# Substitutions in a minibinder against bacterial acylphosphatase

Target, bacterial acylphosphatase: MGEQSFVVRVWGLVQGVGFRYFTRERALQLGLRGHAYNLEDGSVEILICGPEQSVQMMLGWLERGPRTAEVTRMEYEVAPPPKGSGFHTN

Starting minibinder: RKYSPRELARALRLFREFAREFYRERRERGASPEEIRRELRSGFEDFIRNGGDPKFLEEILEEQ

The predicted pose of the binder on its target:
Amino acid sequence: MGEQSFVVRVWGLVQGVGFRYFTRERALQLGLRGHAYNLEDGSVEILICGPEQSVQMMLGWLERGPRTAEVTRMEYEVAPPPKGSGFHTN
Amino acid sequence: RKYSPRELARALRLFREFAREFYRERRERGASPEEIRRELRSGFEDFIRNGGDPKFLEEILEEQ
Repeated sequence: MGEQSFVVRVWGLVQGVGFRYFTRERALQLGLRGHAYNLEDGSVEILICGPEQSVQMMLGWLERGPRTAEVTRMEYEVAPPPKGSGFHTN
Repeated sequence: RKYSPRELARALRLFREFAREFYRERRERGASPEEIRRELRSGFEDFIRNGGDPKFLEEILEEQ
């Protein structure tokens, strides 16, 4: 089966609350590569790439995020896959 | 962007919960308390950048 790749942007109480840590943990559990980066406007950019089922599960998870965060808005679109392996945070 | 006072209070509660889970998980994987404290200090910088009071970090680290 082919891979899917999406860039996701989340807003809310998503910085300084462990969001990137738990997002990375979840992505790795699902076998996804990409990143979760804090942006200057207080939002977080998440790139996820991997098997279609895992990507779809991750998109569903991100709508709520970890219990230590409060996601109030989420947007996503198809994106080029990351060049490397692993799941990175800034 | 800065969190409002209400958002800061909520974010502080959320960081405390994160710190508790992070400490437990990292200890289970063999990280030393000193290494974990360093990592939590780094993560707390995002809270400060959003307007949070730095003094709460030492309280949180003592709770662990």

All structures and binding outcomes described here are computed predictions; none were measured.

## R10L and N50I

Binder R10 lies against target L13 and forms a salt bridge with target E70, while binder N50 hydrogen-bonds to target Q15. With R10L and N50I, the modelled interaction gets much weaker. No reliable pose emerges, possibly because hydrophobic side chains cannot replace those polar links. The starting design remains the incumbent.

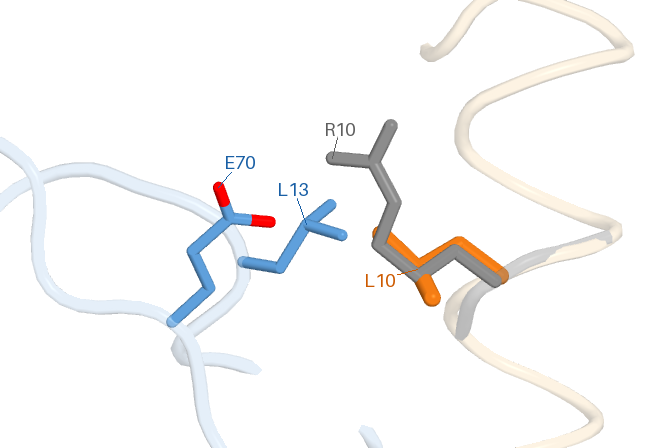
R10L beside target L13 and E70, with the old side chain gray, the new one orange and target residues blue. Dashes in these pictures mark polar contacts in a single prediction; a bond that most other predictions lack is treated as absent in the text.

## R1L and E17D

R1L alters a loop residue touching target D41, and E17D shortens the salt-bridge partner of target R67. The pair is computed to be highly unfavorable and is dropped. Binder L1 only grazes target Q15, and binder D17 has no persistent partner, so lost charge pairing may contribute at either site.

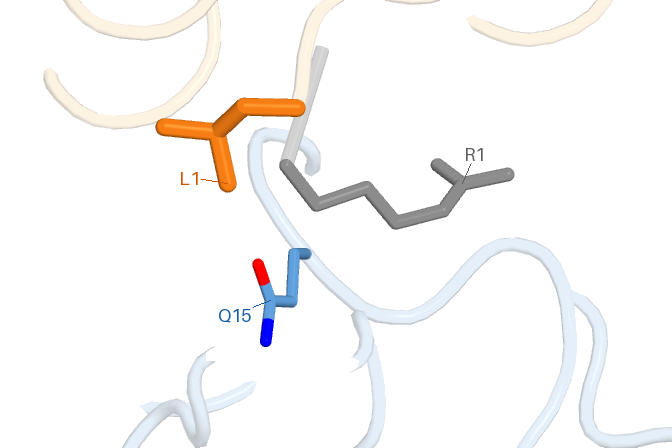
R1L near target Q15, with the old binder superimposed on the new pose.

## R26E

R26E reverses a charge in helix 1, where the arginine makes no lasting target contact. The modelled interaction becomes far weaker, and the incumbent stays. The mutant cannot be placed reliably. Lost contacts do not explain this, although an added acid beside binder E25 might repel the target's own E25.

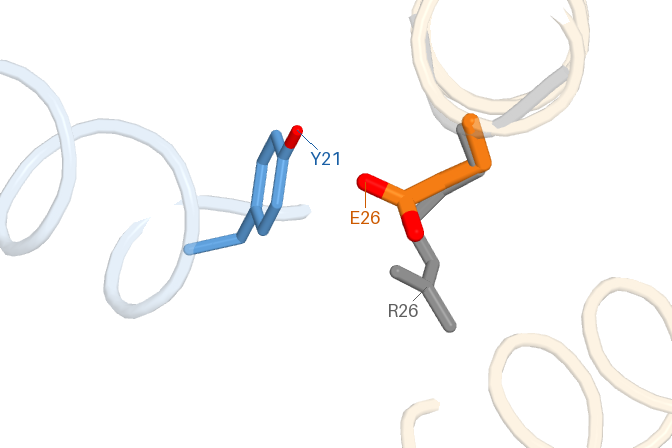
R26E near target Y21, with the mutant superimposed on the earlier pose.

## F47L

In helix 2, binder F47 just brushes target G16. The F47L substitution is computed to be favorable, giving a new incumbent. Leucine settles against that glycine, perhaps because it fits the exposed backbone more easily than a rigid ring.

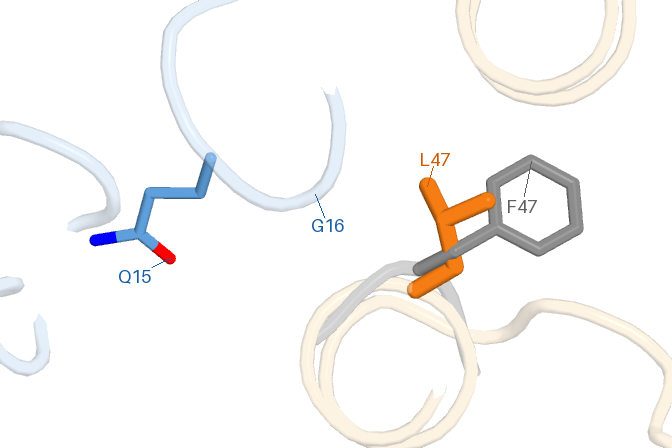
F47L beside target Q15 and G16.

## L12R

L12R puts a charge in place of a helix 1 leucine with no regular target partner. A much weaker modelled interaction results, and the mutant is discarded. Arginine also finds no partner, while binder R10 and L47 lose their packing against target E70 and G16, respectively. The substitution may disturb how the binder's helices fit together.

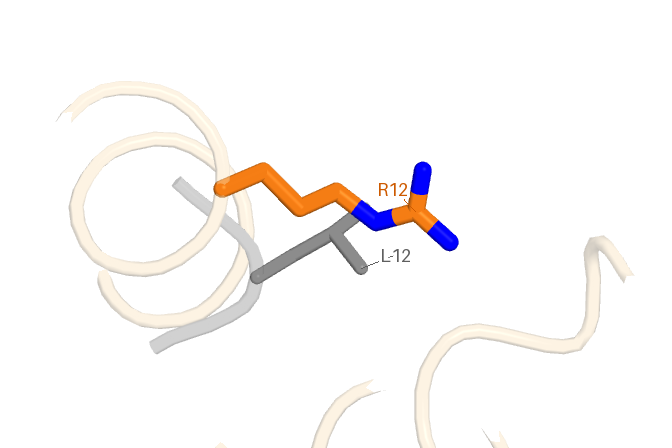
L12R, with no target residue near enough to draw.

## E17K and G43H

Binder E17 forms a salt bridge with target R67, and binder G43 skims target G16. Combining E17K with G43H makes the modelled interaction stronger, and both are kept. Binder H43 rests against target Y21, while binder K17 lies along target R67 and T68. The added packing may outweigh lysine's repulsion from the arginine, but neither substitution can be credited alone.

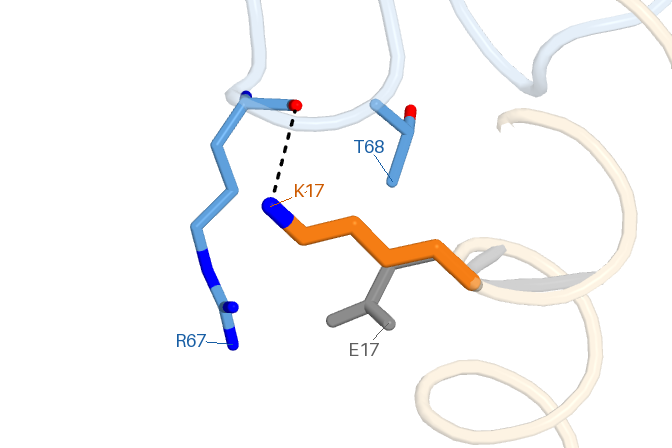
E17K beside target R67 and T68.

## Y3L, E28K and H43I

Binder Y3 touches target L13 and hydrogen-bonds to the target Q15 backbone; binder H43 meets target Y21, and binder E28 has no steady partner. Together, Y3L, E28K and H43I are computed to be strongly unfavorable and are rejected. Although isoleucine reaches target Y21 and F22, the pose shifts, binder L3 makes only glancing contacts, and binder E7 and L14 leave target L13. Tyrosine may have anchored this end of the interface.

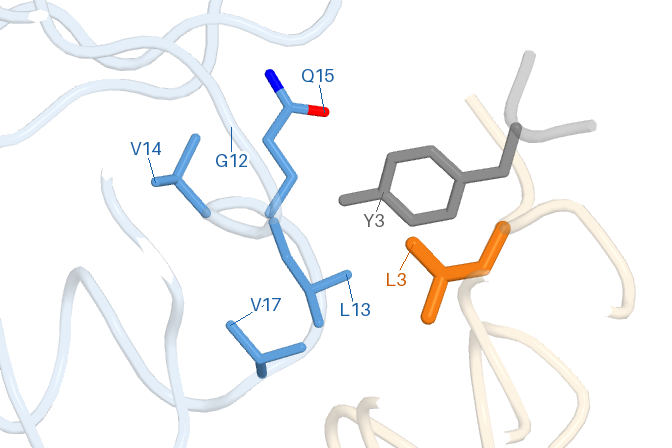
Y3L among target G12, L13, V14, Q15 and V17.

## L14Y and F22M

Binder L14 sits against target L13, V17, T68 and E70, and binder F22 against target Y21. With L14Y and F22M, the modelled interaction gets stronger, and this mutant becomes the incumbent. Both positions keep their partners, and tyrosine adds a hydrogen bond to target E70. A ring with a polar tip plausibly suits this mixed surface, though methionine may also contribute.

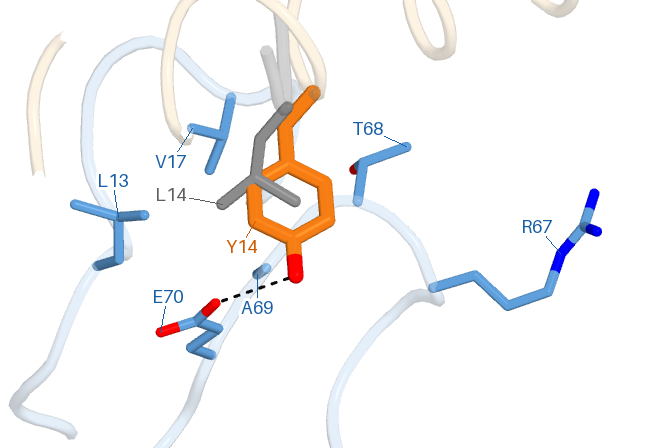
L14Y among target residues including L13, V17, T68 and E70.

## R10N and F18L

R10N shortens the residue touching target L13 and pairing with target E70; F18L removes a ring nestled among target V17, G18, Y21, F22 and T68. The modelled interaction weakens sharply, so neither is kept. In the altered pose, asparagine has no lasting contact and leucine reaches only target F22. Both side chains may be too small for their sites.

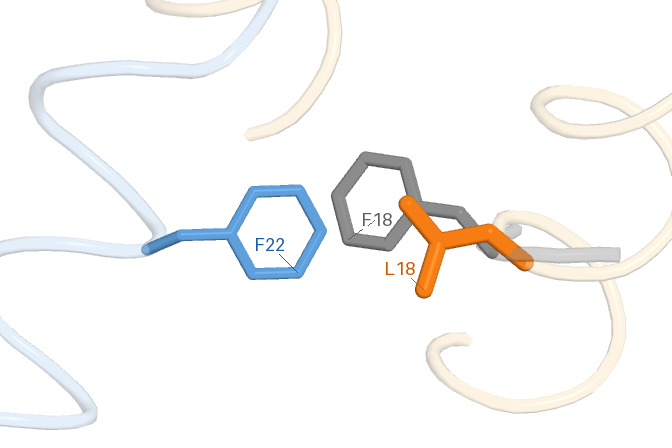
F18L near target F22, with the old binder superimposed on the new pose.

## E25L, R26E and L47F

Binder E25 lies near the like-charged target E25, binder R26 brushes target Y21, and binder L47 rests on target G16. The combination of E25L, R26E and L47F is computed to be favorable and is carried forward. Binder E26 now packs against and hydrogen-bonds to target Y21, despite the nearby target E25, while binder L25 and F47 make only light contacts. Removing the neighboring acid may explain why R26E is now tolerated, although the incumbent has also changed elsewhere since that substitution was tried alone.

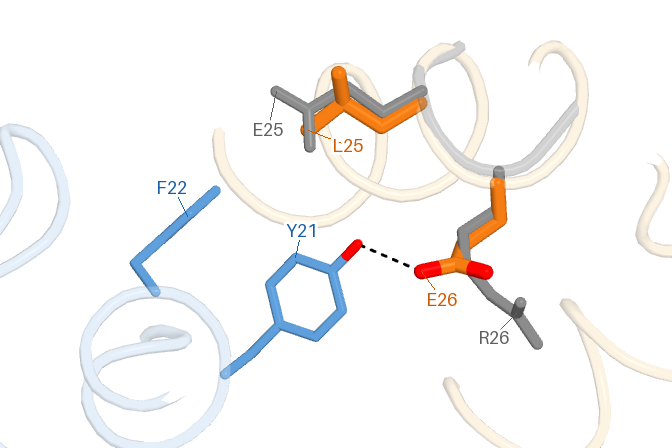
R26E and E25L beside target Y21 and F22.

## F18V

F18V trims the helix 1 ring that contacts target V17, G18, Y21, F22 and T68. This single substitution leaves the modelled interaction far weaker, and phenylalanine stays. No dependable pose is found. Valine probably cannot fill this largely hydrophobic site, and its branching suits helices poorly.

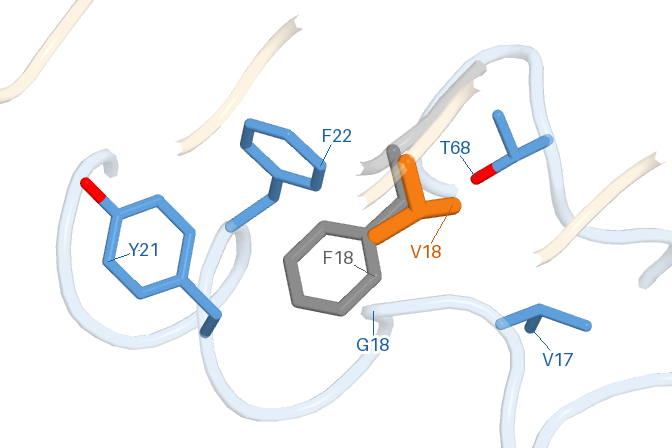
F18V among target V17, G18, Y21, F22 and T68.

## D46I and F47R

Binder D46 forms a salt bridge with target R20 and a hydrogen bond with target N38, while binder F47 grazes target G16. D46I with F47R is computed to be very unfavorable, leaving the incumbent in place. Isoleucine touches target Q15 and arginine bonds to its backbone, but binder N50 loses its bond to that residue. These gains apparently cannot replace the polar network of helix 2.

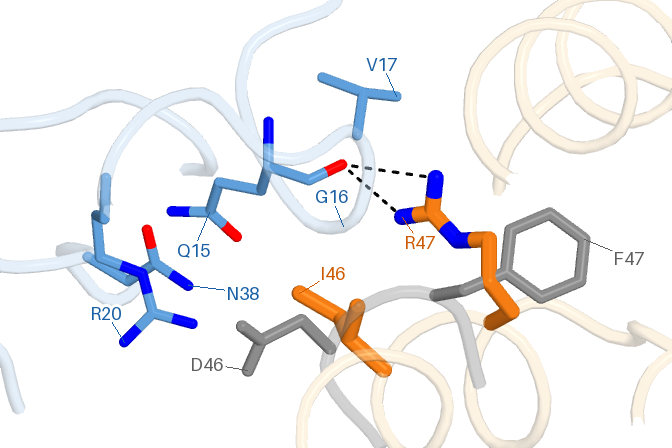
D46I and F47R near target Q15, G16, V17, R20 and N38.

## K17E and N50I

Binder K17 leans on target T68, and binder N50 hydrogen-bonds to target Q15. After K17E and N50I, the modelled interaction is essentially unchanged, and the incumbent is retained. Glutamate restores the salt bridge to target R67 and isoleucine lies against target Q15, but binder Y3, E7 and R10 each lose a contact. Gains and losses may cancel. The tolerance of N50I here hints that R10L was the costlier half of their earlier pairing.

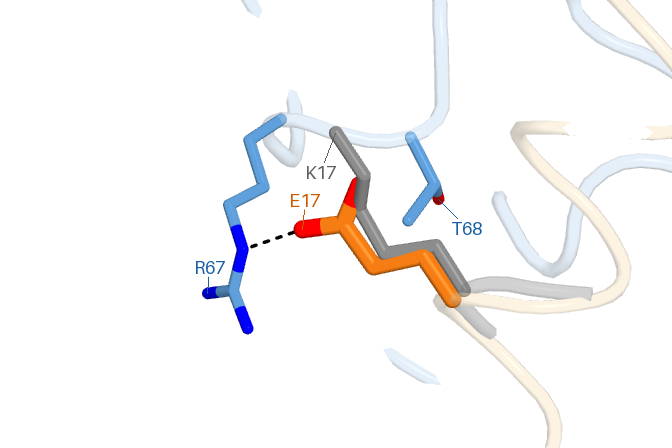
K17E beside target R67 and T68.

## E7A, Y14V and H43R

Binder E7 touches target L13, binder Y14 spans target L13, V17, T68 and E70, and binder H43 now only skims target G16, R20 and Y21. The modelled interaction gets much weaker with E7A, Y14V and H43R, and none is adopted. The pose is uncertain. Reduced coverage of target L13 is a plausible cause, but the arginine's effect cannot be separated.

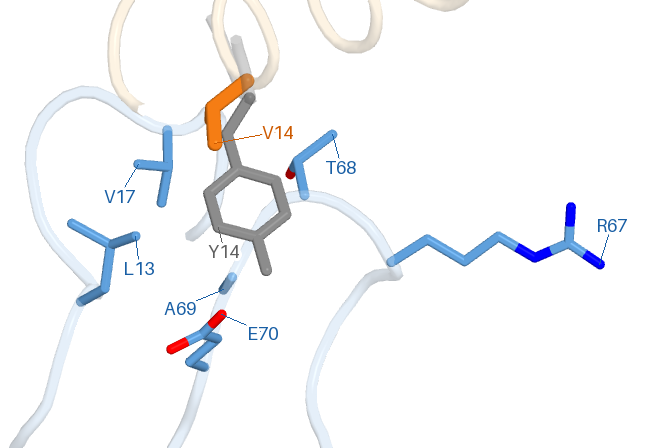
Y14V among target residues including L13, V17, T68 and E70.

## F18W and E26Q

F18W enlarges the ring among target V17, G18, Y21, F22 and T68, and E26Q neutralizes a partner of target Y21. This mutant is computed to be highly unfavorable and is set aside. Tryptophan keeps the ring's partners and bonds to the target V17 backbone; glutamine keeps its hydrogen bond but not its packing. Binder E7 and R10 come away from target L13, suggesting that the extra bulk may displace helix 1.

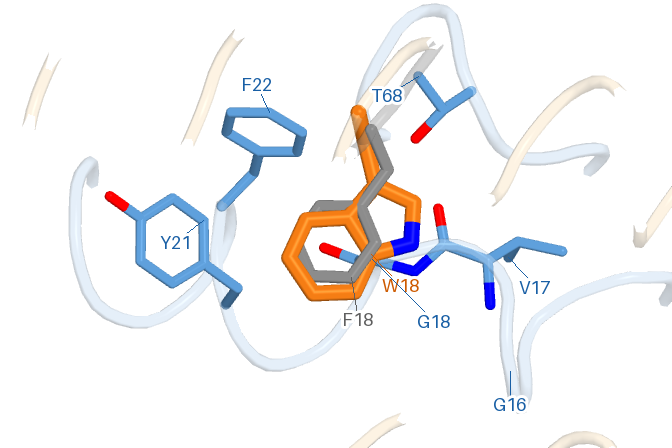
F18W among target G16, V17, G18, Y21, F22 and T68.

## R1H, A11M and F47T

Binder R1 now bonds to the target G12 backbone, binder A11 lightly touches target L13, G16 and V17, and binder F47 brushes target G16. R1H, A11M and F47T make the modelled interaction weaker and are not kept. Histidine meets target G42, methionine covers target L13 and V17, and threonine bonds to the target G16 backbone. Losing the backbone bonds made by binder R1 and Y3, and the packing of binder E26, may outweigh these additions.

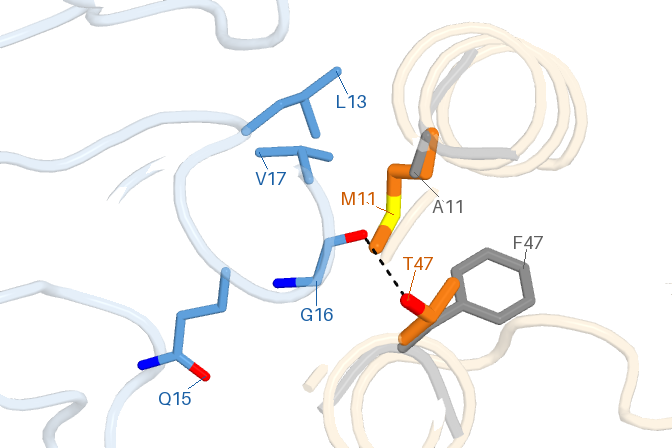
A11M and F47T near target L13, Q15, G16 and V17.

## Y14N and K17T

Y14N shrinks the residue covering target L13, V17, T68 and E70, and K17T shortens another partner of target T68. The modelled interaction stays about level, so the incumbent stands. Both new residues touch target T68, and asparagine also bonds to its backbone and meets target V17. That bond may compensate for the missing ring.

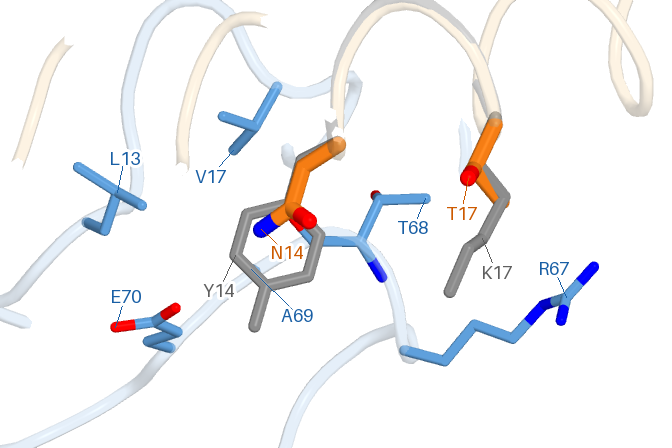
Y14N and K17T among target residues including V17, R67, T68 and E70.

## The final design

The best design is the E25L, R26E and L47F mutant, which also inherits L14Y, E17K, F22M and G43H; position 47 is back to its original phenylalanine. Its interface is confidently predicted, and its modelled interaction is much stronger than the starting design's.

Final minibinder: RKYSPRELARALRYFRKFAREMYRLERERGASPEEIRRELRSHFEDFIRNGGDPKFLEEILEEQ

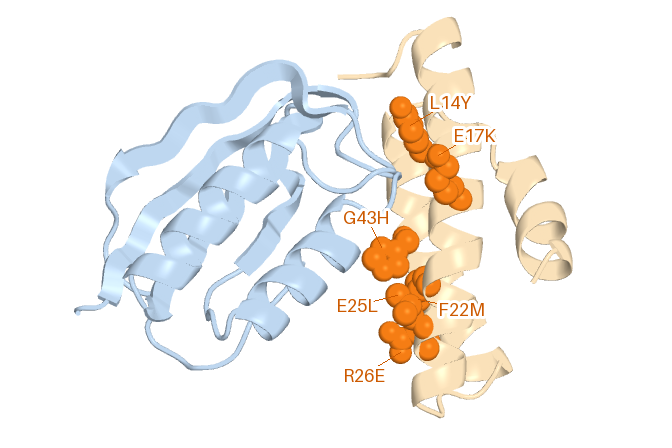
The final complex, with the target pale blue, the binder pale orange and side chains that differ from the start as orange spheres.

## What the predictions favor

The predictions most clearly favor phenylalanine at binder position 18, seated among target V17, G18, Y21, F22 and T68. They also favor covering target L13 with binder Y3, E7 and R10, and a side chain at binder position 14 that both packs and hydrogen-bonds, as tyrosine and asparagine do. These latter preferences are inferred from combined substitutions.

Around this core, the favored design pairs binder R10, E21, R29 and D46 with target E70, R67, E25 and R20, respectively, and sets binder M22 and E26 against target Y21. Binder positions 17 and 50 appear more permissive. The predictions argue against resizing binder F18, removing the charges of binder R10 or D46, placing arginine at binder position 12, or making binder positions 25 and 26 both acidic.